# Editing a minibinder against an Escallonia papain-family protein

A lysine on a strand of the target did double duty at this site, meeting a binder glutamate with its charge and hydrophobic side chains with its long stem. The target is a peptidase C1A papain C-terminal domain-containing protein from Escallonia, possibly a single domain of it, and the binder is a 71-residue minibinder. All structures and binding outcomes here were computed, not measured.

Target: MSLRLLPYLLSGIKGILKVKIQRIQSLKDASEDEILQAIRKQPLGGATQLCWEFKKFSGNGVFEGANYKVKEKHTFLVVGYGIENGIKYYKIQNSWGTAWGEGGYAKIRRDLVTNISFPVL

Starting binder: MKEFLLQLQSPDGSLLAIVPIPNTDDPELIILMIKSIFKKMGIEVTSKPKEVPAEKAEEVMEKMIEEFLKQ

The two are predicted to dock like this:
């Protein structure tokens, strides 16, 4: 648990917390290792380009992209990372319910994820 | 310019926090990140975003706090 958030999130304190986001810190120029370290500290935001294959993804294996026809991006949480069958991935949590992917999660090839960031409180 | 005021409530309906979400291309992502931070601290919350003009956000937030505290 982050002690920085404790004064803002203490349960049992009467009254309402006002929580201020100071900025959204981009990891655009961060090394891969810096991104992995950031994932260990907090969930990150990220995005990928939309395609039919992503919308229908079963969650089996690592999503490796498709023939993209639109420029629209979709955002999700980046909550983990790993390697499966030699493919480096981020583990993501989507917002499309638990029927999408594997219980609402998926593994996506790291180079398909852009706009990696986190809020600074 | 538009802002969102994110109301975070405990399961019993108590208002725990109001988070002003700054002008951003992706307010939905910021909402997800904030909820995940609470969840990692063991605090389950529901959220209710309210879109407001940025210049009125402080006023609306203070009124929301006052209304809740009257109950």
């Amino acid at each position: 648990m982050s002690l920085r958030l404790l004064p803002y999130l203490l349960s049992g304190i009467k009254g309402i917390l006002k929580v201020k986001i100071q900025r959204i810190q981009s990891l655009k120029d961060a090394s891969e290792d810096e991104i992995l370290q950031a994932i260990r500290k907090q969930p990150l935001g990220g995005a990928t380009q939309l395609c039919w294959e992503f919308k229908k993804f079963s969650g089996n294996g690592v999503f490796e992209g498709a023939n993209y026809k639109v420029k629209e991006k979709h955002t999700f949480l980046v909550v983990g990372y790993g390697i499966e069958n030699g493919i480096k991935y981020y583990k993501i949590q989507n917002s499309w319910g638990t029927a999408w992917g594997e219980g609402g999660y998926a593994k996506i090839r790291r180079d398909l994820v852009t706009n990696i960031s986190f809020p600074v409180l | 310019m538009k802002e969102f005021l994110l109301q975070l409530q405990s399961p019993d309906g108590s208002l725990l926090a109001i988070v002003p979400i700054p002008n951003t291309d992706d307010p939905e992502l910021i909402i997800l990140m904030i909820k995940s931070i609470f969840k990692k601290m063991g605090i389950e919350v529901t959220s209710k975003p309210k879109e407001v003009p940025a210049e009125k956000a402080e006023e609306v937030m203070e009124k929301m706090i006052e209304e809740f505290l009257k109950q």

That lysine is the target's Lys18, which faced the binder's second helix. The binder's second strand paired with the target's backbone at Leu17 and Val19, while its first helix lay across the target's Pro43, Gly45, Leu77 and Pro119. Each mutant was built on, and compared with, the best design so far.

## I30E + I37M + L69Q

The binder's Ile30 and Leu69, one in each helix, rested on the target's Ile24 and Ile16 respectively, while Ile37 grazed the target's Pro119 and Leu121. Introduced into this binder, the edits were a large setback for predicted binding, and no reliable bound structure emerged. Putting polar side chains at hydrophobic contacts may have been responsible, though Met37 could have contributed.

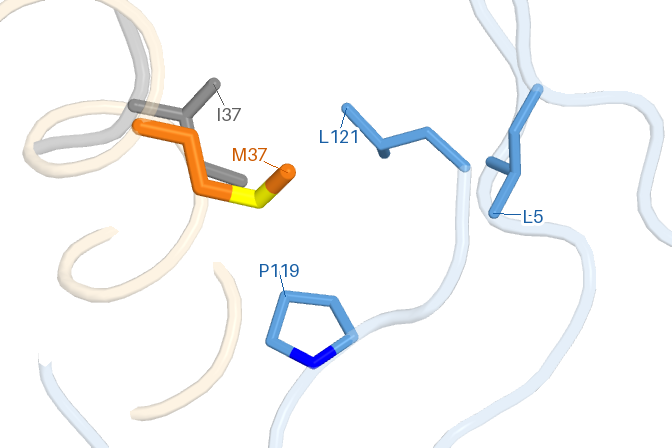
I37M near the target's Leu5, Pro119 and Leu121, with the old side chain gray, the new one orange and target residues blue. These views use one predicted model apiece and draw its polar contacts as dashes; only those that persist from model to model count as bonds in the text.

## L32M + S36Y

On the binder's first helix, Leu32 touched the target's Leu77, and Ser36 its Pro43. Predicted binding under these edits was improved, and both were carried forward. The binder shifted position, with Met32 also reaching the target's Ser95 and Tyr36 spreading over its Pro43, Leu77 and Val79. An aromatic ring plausibly covered this hydrophobic patch better than a small serine could, although neither edit was tested alone.

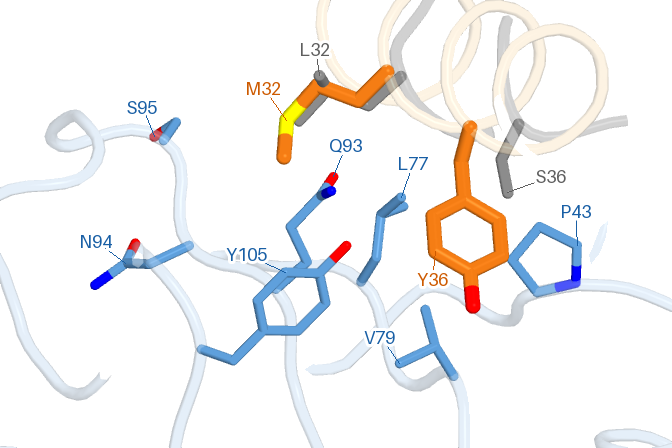
S36Y and L32M near the target's Pro43, Leu77, Val79 and Ser95.

## M32F + F38L + E67D

The binder's Met32 lay against the target's Leu77 and Ser95, and Phe38 against Leu6, Pro7 and Leu10 of the target's N-terminal helix. Glu67, on the binder's second helix, had no lasting contact. The predicted outcome was an improvement, so all three edits stayed. Phe32 added the target's Gln93 and Asn94, Leu38 kept the same partners, and Asp67 remained uninvolved. The broad ring at 32 is a plausible, unisolated source of the gain.

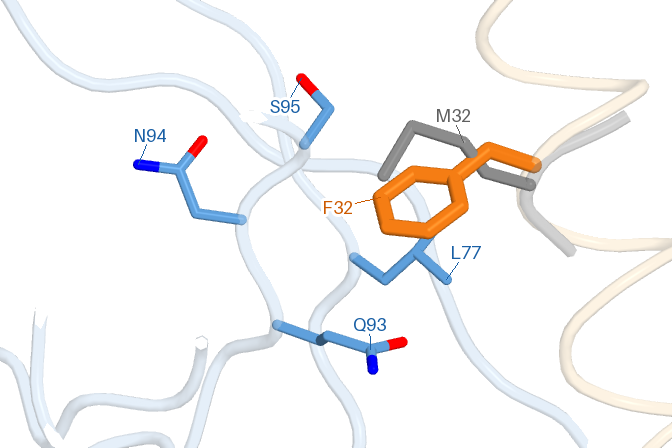
M32F beside the target's Leu77, Gln93, Asn94 and Ser95.

## I18V + P20M

On the binder's second strand, Ile18 made backbone hydrogen bonds with the target's Leu17 and Val19. Pro20 bonded to the target's Ile21 backbone and touched its Lys20. Together, the edits were a large improvement for modelled binding, and both were kept. Val18 and Met20 retained those contacts, and Met20 added a backbone bond to the target's Val19. Proline has no amide hydrogen to donate, so replacing it probably completed the strand pairing, though Val18 may also have helped.

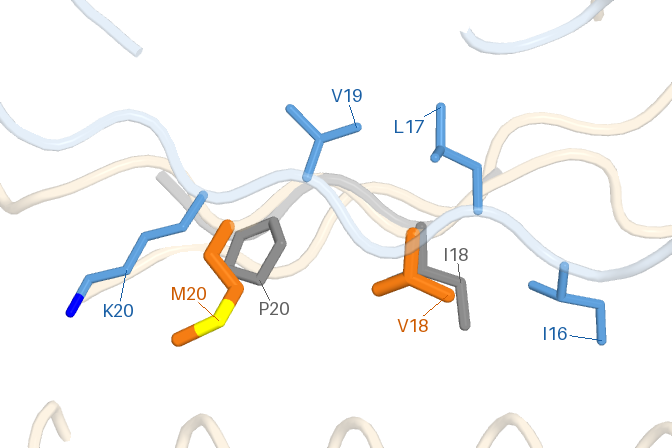
I18V and P20M along the target's Ile16, Leu17, Val19 and Lys20.

## L16E + M20D

The binder's Leu16 paired with the target's Leu17 backbone, and Met20 with Val19 and Ile21 while leaning on Lys20. Predicted binding under these edits was impaired. The pairing survived, and Asp20 even formed a salt bridge with the target's Lys20, but the binder's Leu15 left the target's Ile16. An exposed salt bridge may not have repaid the loss of hydrophobic side chains.

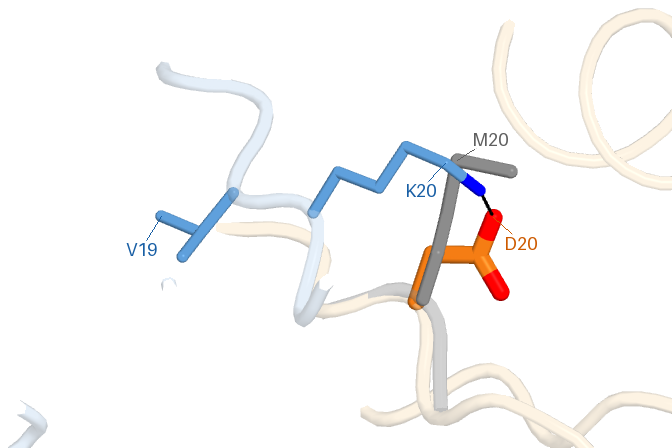
M20D beside the target's Val19 and Lys20.

## Q9Y + I37L

Gln9, on the binder's first strand, had no persistent contact, while Ile37 sat among the target's Leu3, Arg4, Pro7 and Pro43. The computed outcome was essentially no change, and the edits were not adopted. Tyr9 stayed out of the interface, and Leu37 kept the old partners except Pro7, suggesting that a similarly sized aliphatic residue was tolerated there.

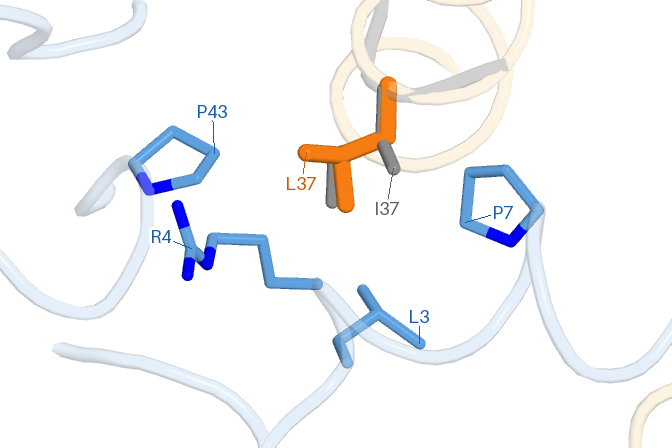
I37L among the target's Leu3, Arg4, Pro7 and Pro43.

## F32I + I34V

The binder's Phe32 covered the target's Leu77 and Gln93 through Ser95, and its helix neighbour Ile34 touched the target's Leu3. These edits were a setback for predicted binding. Val34 kept Leu3 and gained the target's Leu6, but Ile32 reached only Leu77. The shorter, branched side chain probably could not span the surface that the ring had covered.

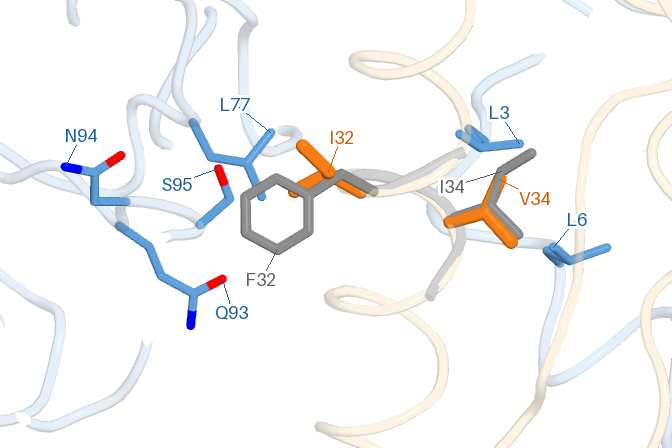
F32I and I34V with the target's Leu3, Leu6, Leu77 and Gln93 through Ser95.

## L16Y + Y36F

The binder's Leu16 bonded to the target's Leu17 backbone, while Tyr36 contacted the target's Pro43, Leu77, Val79, Gln93 and Tyr105. Modelled binding was severely impaired. Phe36 retained only Leu77 and Gln93, and Tyr16 settled on the target's Ile16 as the binder's Leu15 lost it. The missing hydroxyl may have helped seat the ring at 36, but the bulkier residue at 16 could also be responsible.

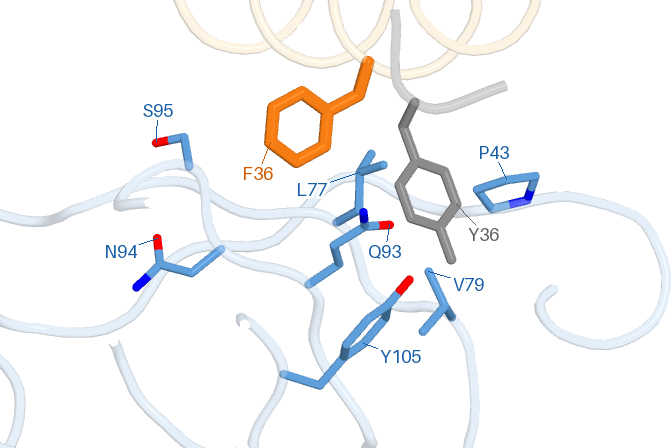
Y36F near the target's Pro43, Leu77, Val79, Gln93 and Tyr105.

## P22E + I37V

Pro22, in the loop after the binder's second strand, rested against the target's Ile21, Arg23 and Ile24. The binder's Ile37 met the target's N-terminal helix and Pro43. The predicted outcome was a decline. Glu22 turned toward the target's Gln22 and formed a salt bridge with its Lys20, while Val37 lost the target's Pro7. Reduced hydrophobic packing and a looser loop may have outweighed the new charge pair.

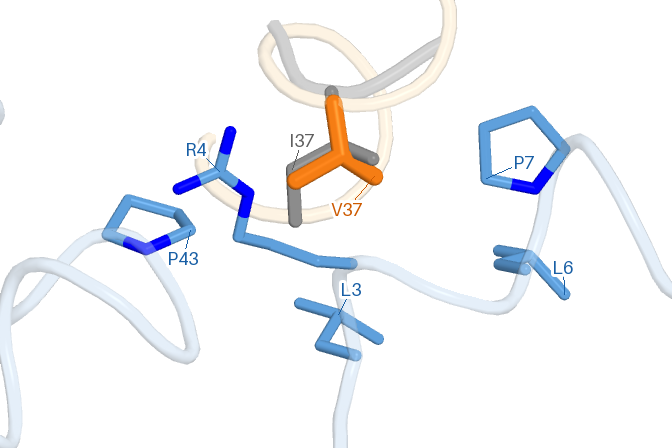
I37V near the target's Leu3, Arg4, Pro7 and Pro43.

## A17V + I30Y

The binder's Ala17, on the pairing strand, touched the target's Leu17, and Ile30 touched its Ile24. Introduced together, the edits were a large setback for computed binding. Both kept their partners, and Tyr30 added the target's Pro119 and a hydrogen bond to its Ser117. However, the binder's Met33 and Ile34 lost the target's Leu3, so the added bulk may have disturbed neighbouring packing.

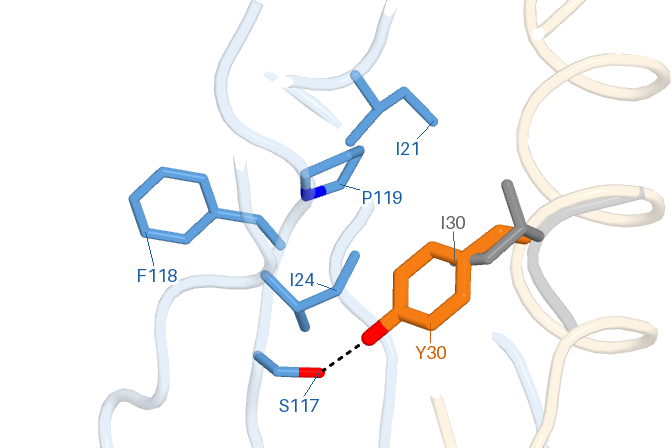
I30Y near the target's Ile21, Ile24, Ser117 and Pro119.

## L8R + L16V + F32V

Leu8, on the binder's first strand, brushed the target's Leu6. The binder's Leu16 paired with the target's Leu17, and Phe32 spanned its Leu77 and Gln93 through Ser95. Predicted binding was severely impaired, leaving no trustworthy complex to inspect. Losing the ring at 32 may again have mattered, and the arginine could have disturbed the binder's own fold.

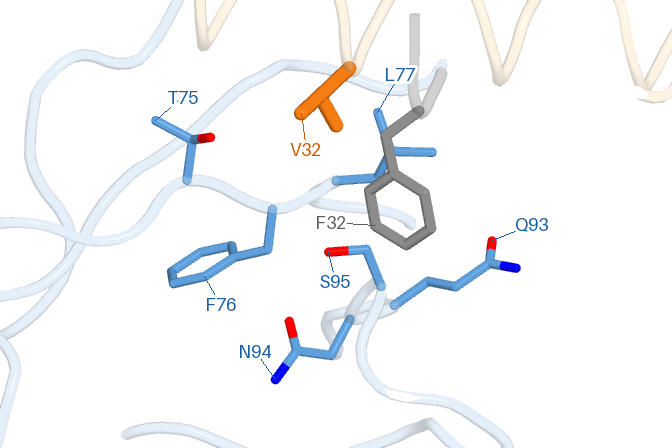
F32V near the target's Leu77, Gln93, Asn94 and Ser95.

## L15M + L29Q

The binder's loop residue Leu15 touched the target's Ile16, while Leu29, in the first helix, nestled against the target's Gly45, Thr75 and Phe76. The modelled outcome was a decline. Met15 kept its partner. Gln29 hydrogen-bonded to the target's backbone at Gly46 and Phe76 but packed only against Gly45, suggesting that polar bonds were a poor trade for leucine's fit.

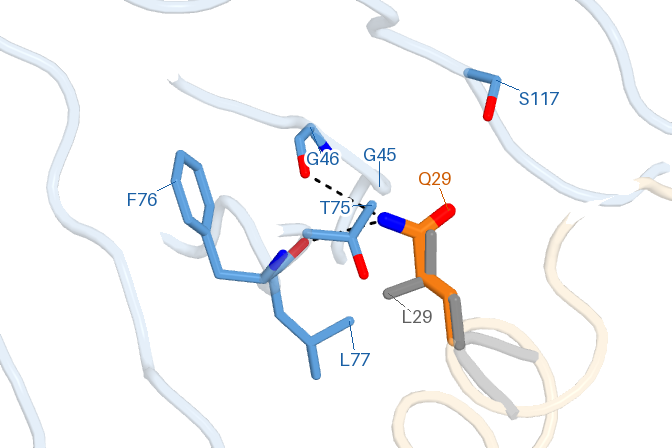
L29Q beside the target's Gly45, Gly46, Thr75 and Phe76.

## L8I + I37M + I65Y

The binder's Leu8 skimmed the target's Leu6, and Ile37 met its N-terminal helix and Pro43. Ile65, on the binder's second helix, lay against the target's Ile16 and Lys18. These edits were a large setback for predicted binding. All three positions kept their partners, so their contacts do not explain the drop, although the binder's Met33 and Ile34 lost the target's Leu3.

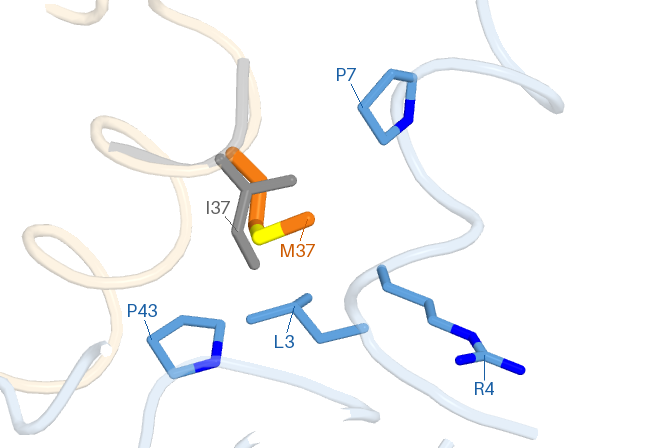
I37M among the target's Leu3, Arg4, Pro7 and Pro43.

## L29E + F32Y

The binder's Leu29 sat against the target's Gly45, Thr75 and Phe76, with Phe32 a turn away over its Leu77 and Gln93 through Ser95. Computed binding was impaired. Glu29 and Tyr32 hydrogen-bonded to the target's backbone at Gly46 and Asn94 respectively, but packing against Thr75, Phe76 and Gln93 disappeared. As with glutamine at 29, stripping water from polar groups probably cost more than their bonds returned.

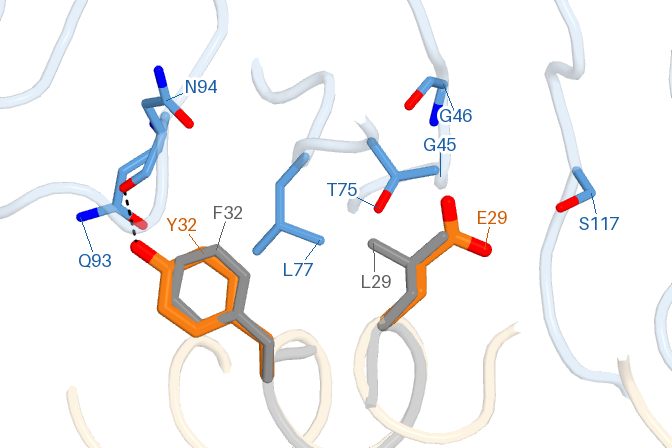
F32Y and L29E near the target's Gly45, Gly46, Leu77, Gln93 and Asn94.

## V18W + L38W

The binder's Val18 paired with the target's Leu17 and Val19, and Leu38 fitted against its Leu6, Pro7 and Leu10. The predicted outcome was a steep decline. Trp18 kept the pairing and took over the target's Ile16 from the binder's Leu15, while Trp38 made no stable contact. Tryptophan was probably too large for one or both sites.

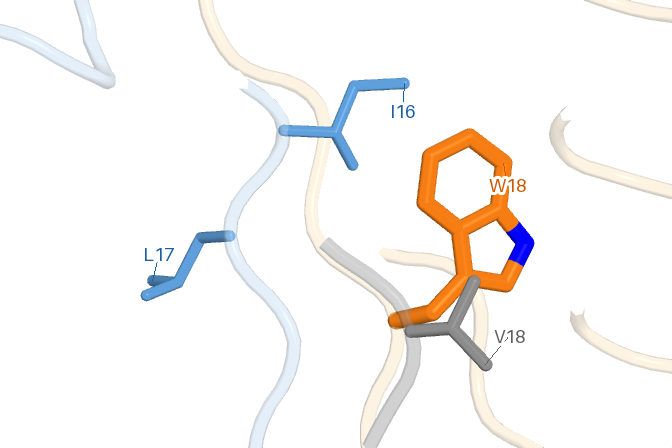
V18W beside the target's Ile16 and Leu17.

## L16I + K40I + I43L

The binder's Leu16 bonded to the target's Leu17 backbone. Lys40, on the binder's first helix, grazed the target's Tyr105, and Ile43, in the following loop, touched its Pro7. The edits were a setback for modelled binding. The strand bond held, but Ile40 found no lasting partner and Leu43 merely brushed the target's Leu10. Weaker packing at the interface's edge may have contributed.

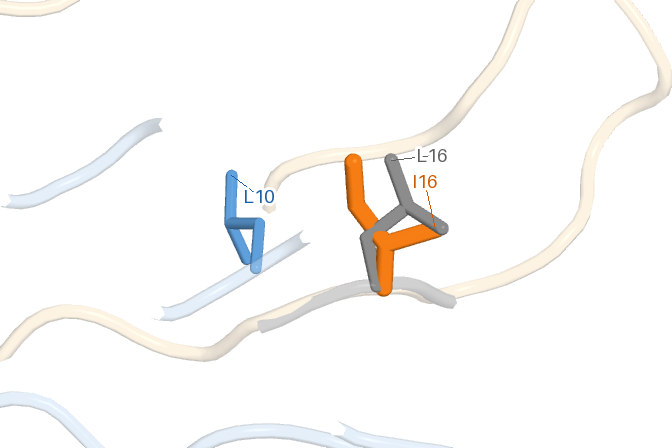
L16I with the target's Leu10.

## L16V + Y36Q

The binder's Leu16 paired with the target's Leu17, and Tyr36 covered its Pro43, Leu77, Val79, Gln93 and Tyr105. Predicted binding was impaired. Val16 kept the pairing. Gln36 hydrogen-bonded to the target's Gln93 but, like phenylalanine, lost Pro43, Val79 and Tyr105. That suggests tyrosine's full reach mattered, although both replacements came with an edit at 16.

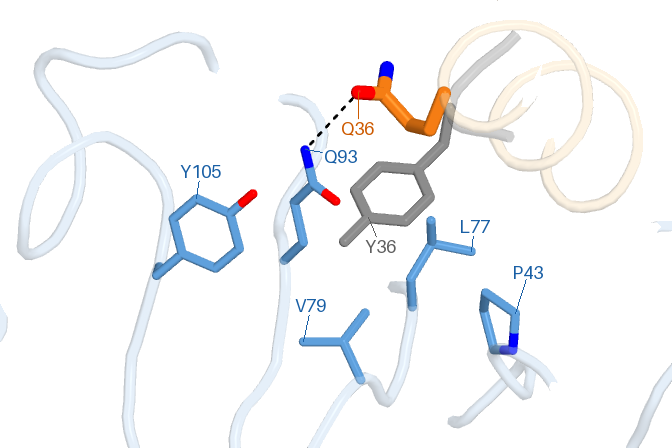
Y36Q near the target's Pro43, Leu77, Val79, Gln93 and Tyr105.

## A17M + M20Q + F68Y

The binder's Ala17 touched the target's Leu17, Met20 paired with the target's strand beside Lys20, and Phe68, on the second helix, had no consistent contact. The computed outcome was a decline. Met17 added the target's Leu6, Leu10 and Val19, Tyr68 reached its Ile16, and Gln20 kept the old contacts. These gains do not explain the result, though crowding at 17 or polarity at 20 might.

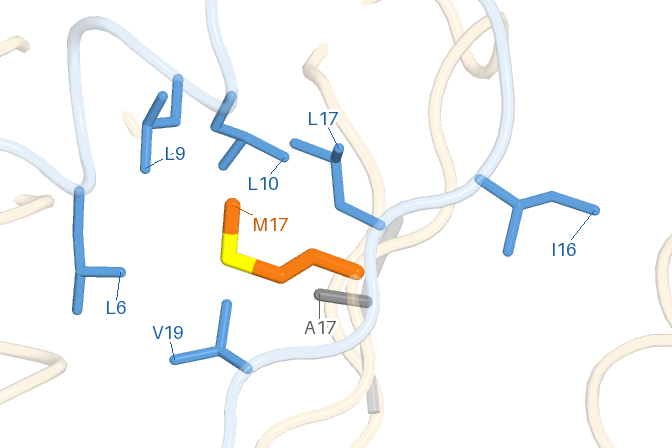
A17M among the target's Leu6, Leu10, Leu17 and Val19.

## I37F + L69F

The binder's Ile37 sat among the target's Leu3, Arg4, Pro7 and Pro43, and Leu69 against its Ile16. These edits were a large setback for predicted binding. Both rings kept the old partners, and Phe37 added the target's Gln42, but the binder's Leu29 lost the target's Thr75 and Met33 lost its Leu3. Extra bulk may have nudged the first helix out of place.

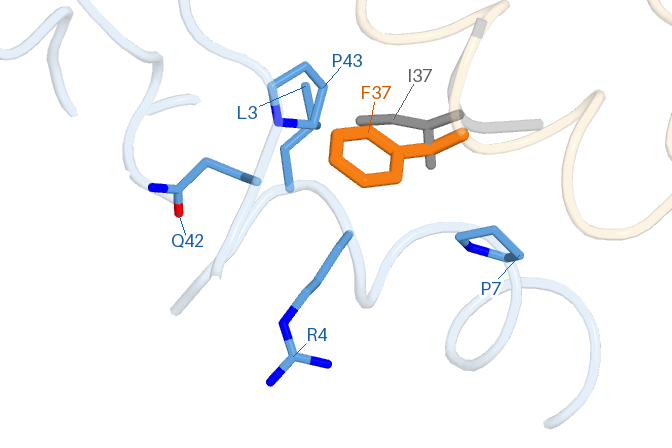
I37F near the target's Leu3, Arg4, Pro7, Gln42 and Pro43.

## What this target wants from a binder

The best design overall carried I18V + P20M + M32F + S36Y + F38L + E67D. It had a confidently modelled interface and far better predicted binding than the start.

Final binder: MKEFLLQLQSPDGSLLAVVMIPNTDDPELIIFMIKYILKKMGIEVTSKPKEVPAEKAEEVMEKMIEDFLKQ

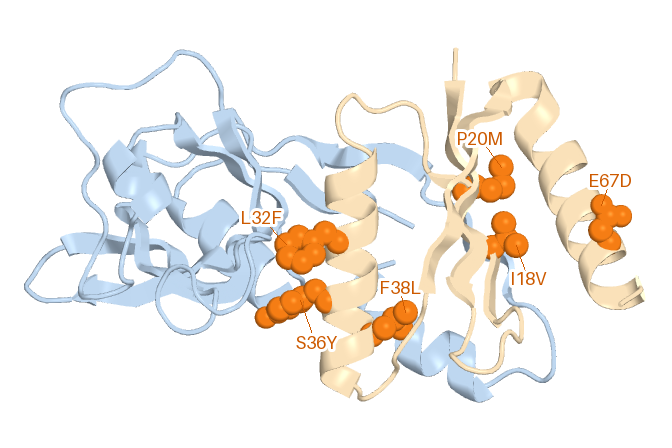
The final complex, with the target pale blue, the binder pale orange and side chains that differ from the start as orange spheres.

Because edits always came in groups, preferences at single positions are inferences. Along the target's Leu17 to Ile21, the predictions favor a fully paired binder strand, with Leu16, small residues at 17 and 18, and methionine at 20 to supply the backbone donor that proline lacks.

On the binder's first helix, they favor Phe32 and Tyr36 over the surface around the target's Leu77 and Gln93. Medium-sized aliphatic residues suit positions 29, 30, 37 and 38, with the last two facing the target's N-terminal helix. The binder's Leu15, Ile65 and Leu69 cover the target's Ile16. Met33, central to the helix's contacts, and Glu62, paired with the target's Lys18, were never varied.

The predictions argue against shrinking the rings at 32 and 36, putting bulky aromatics in the aliphatic positions, and trading hydrophobic packing for side-chain hydrogen bonds or a salt bridge to the target's Lys20.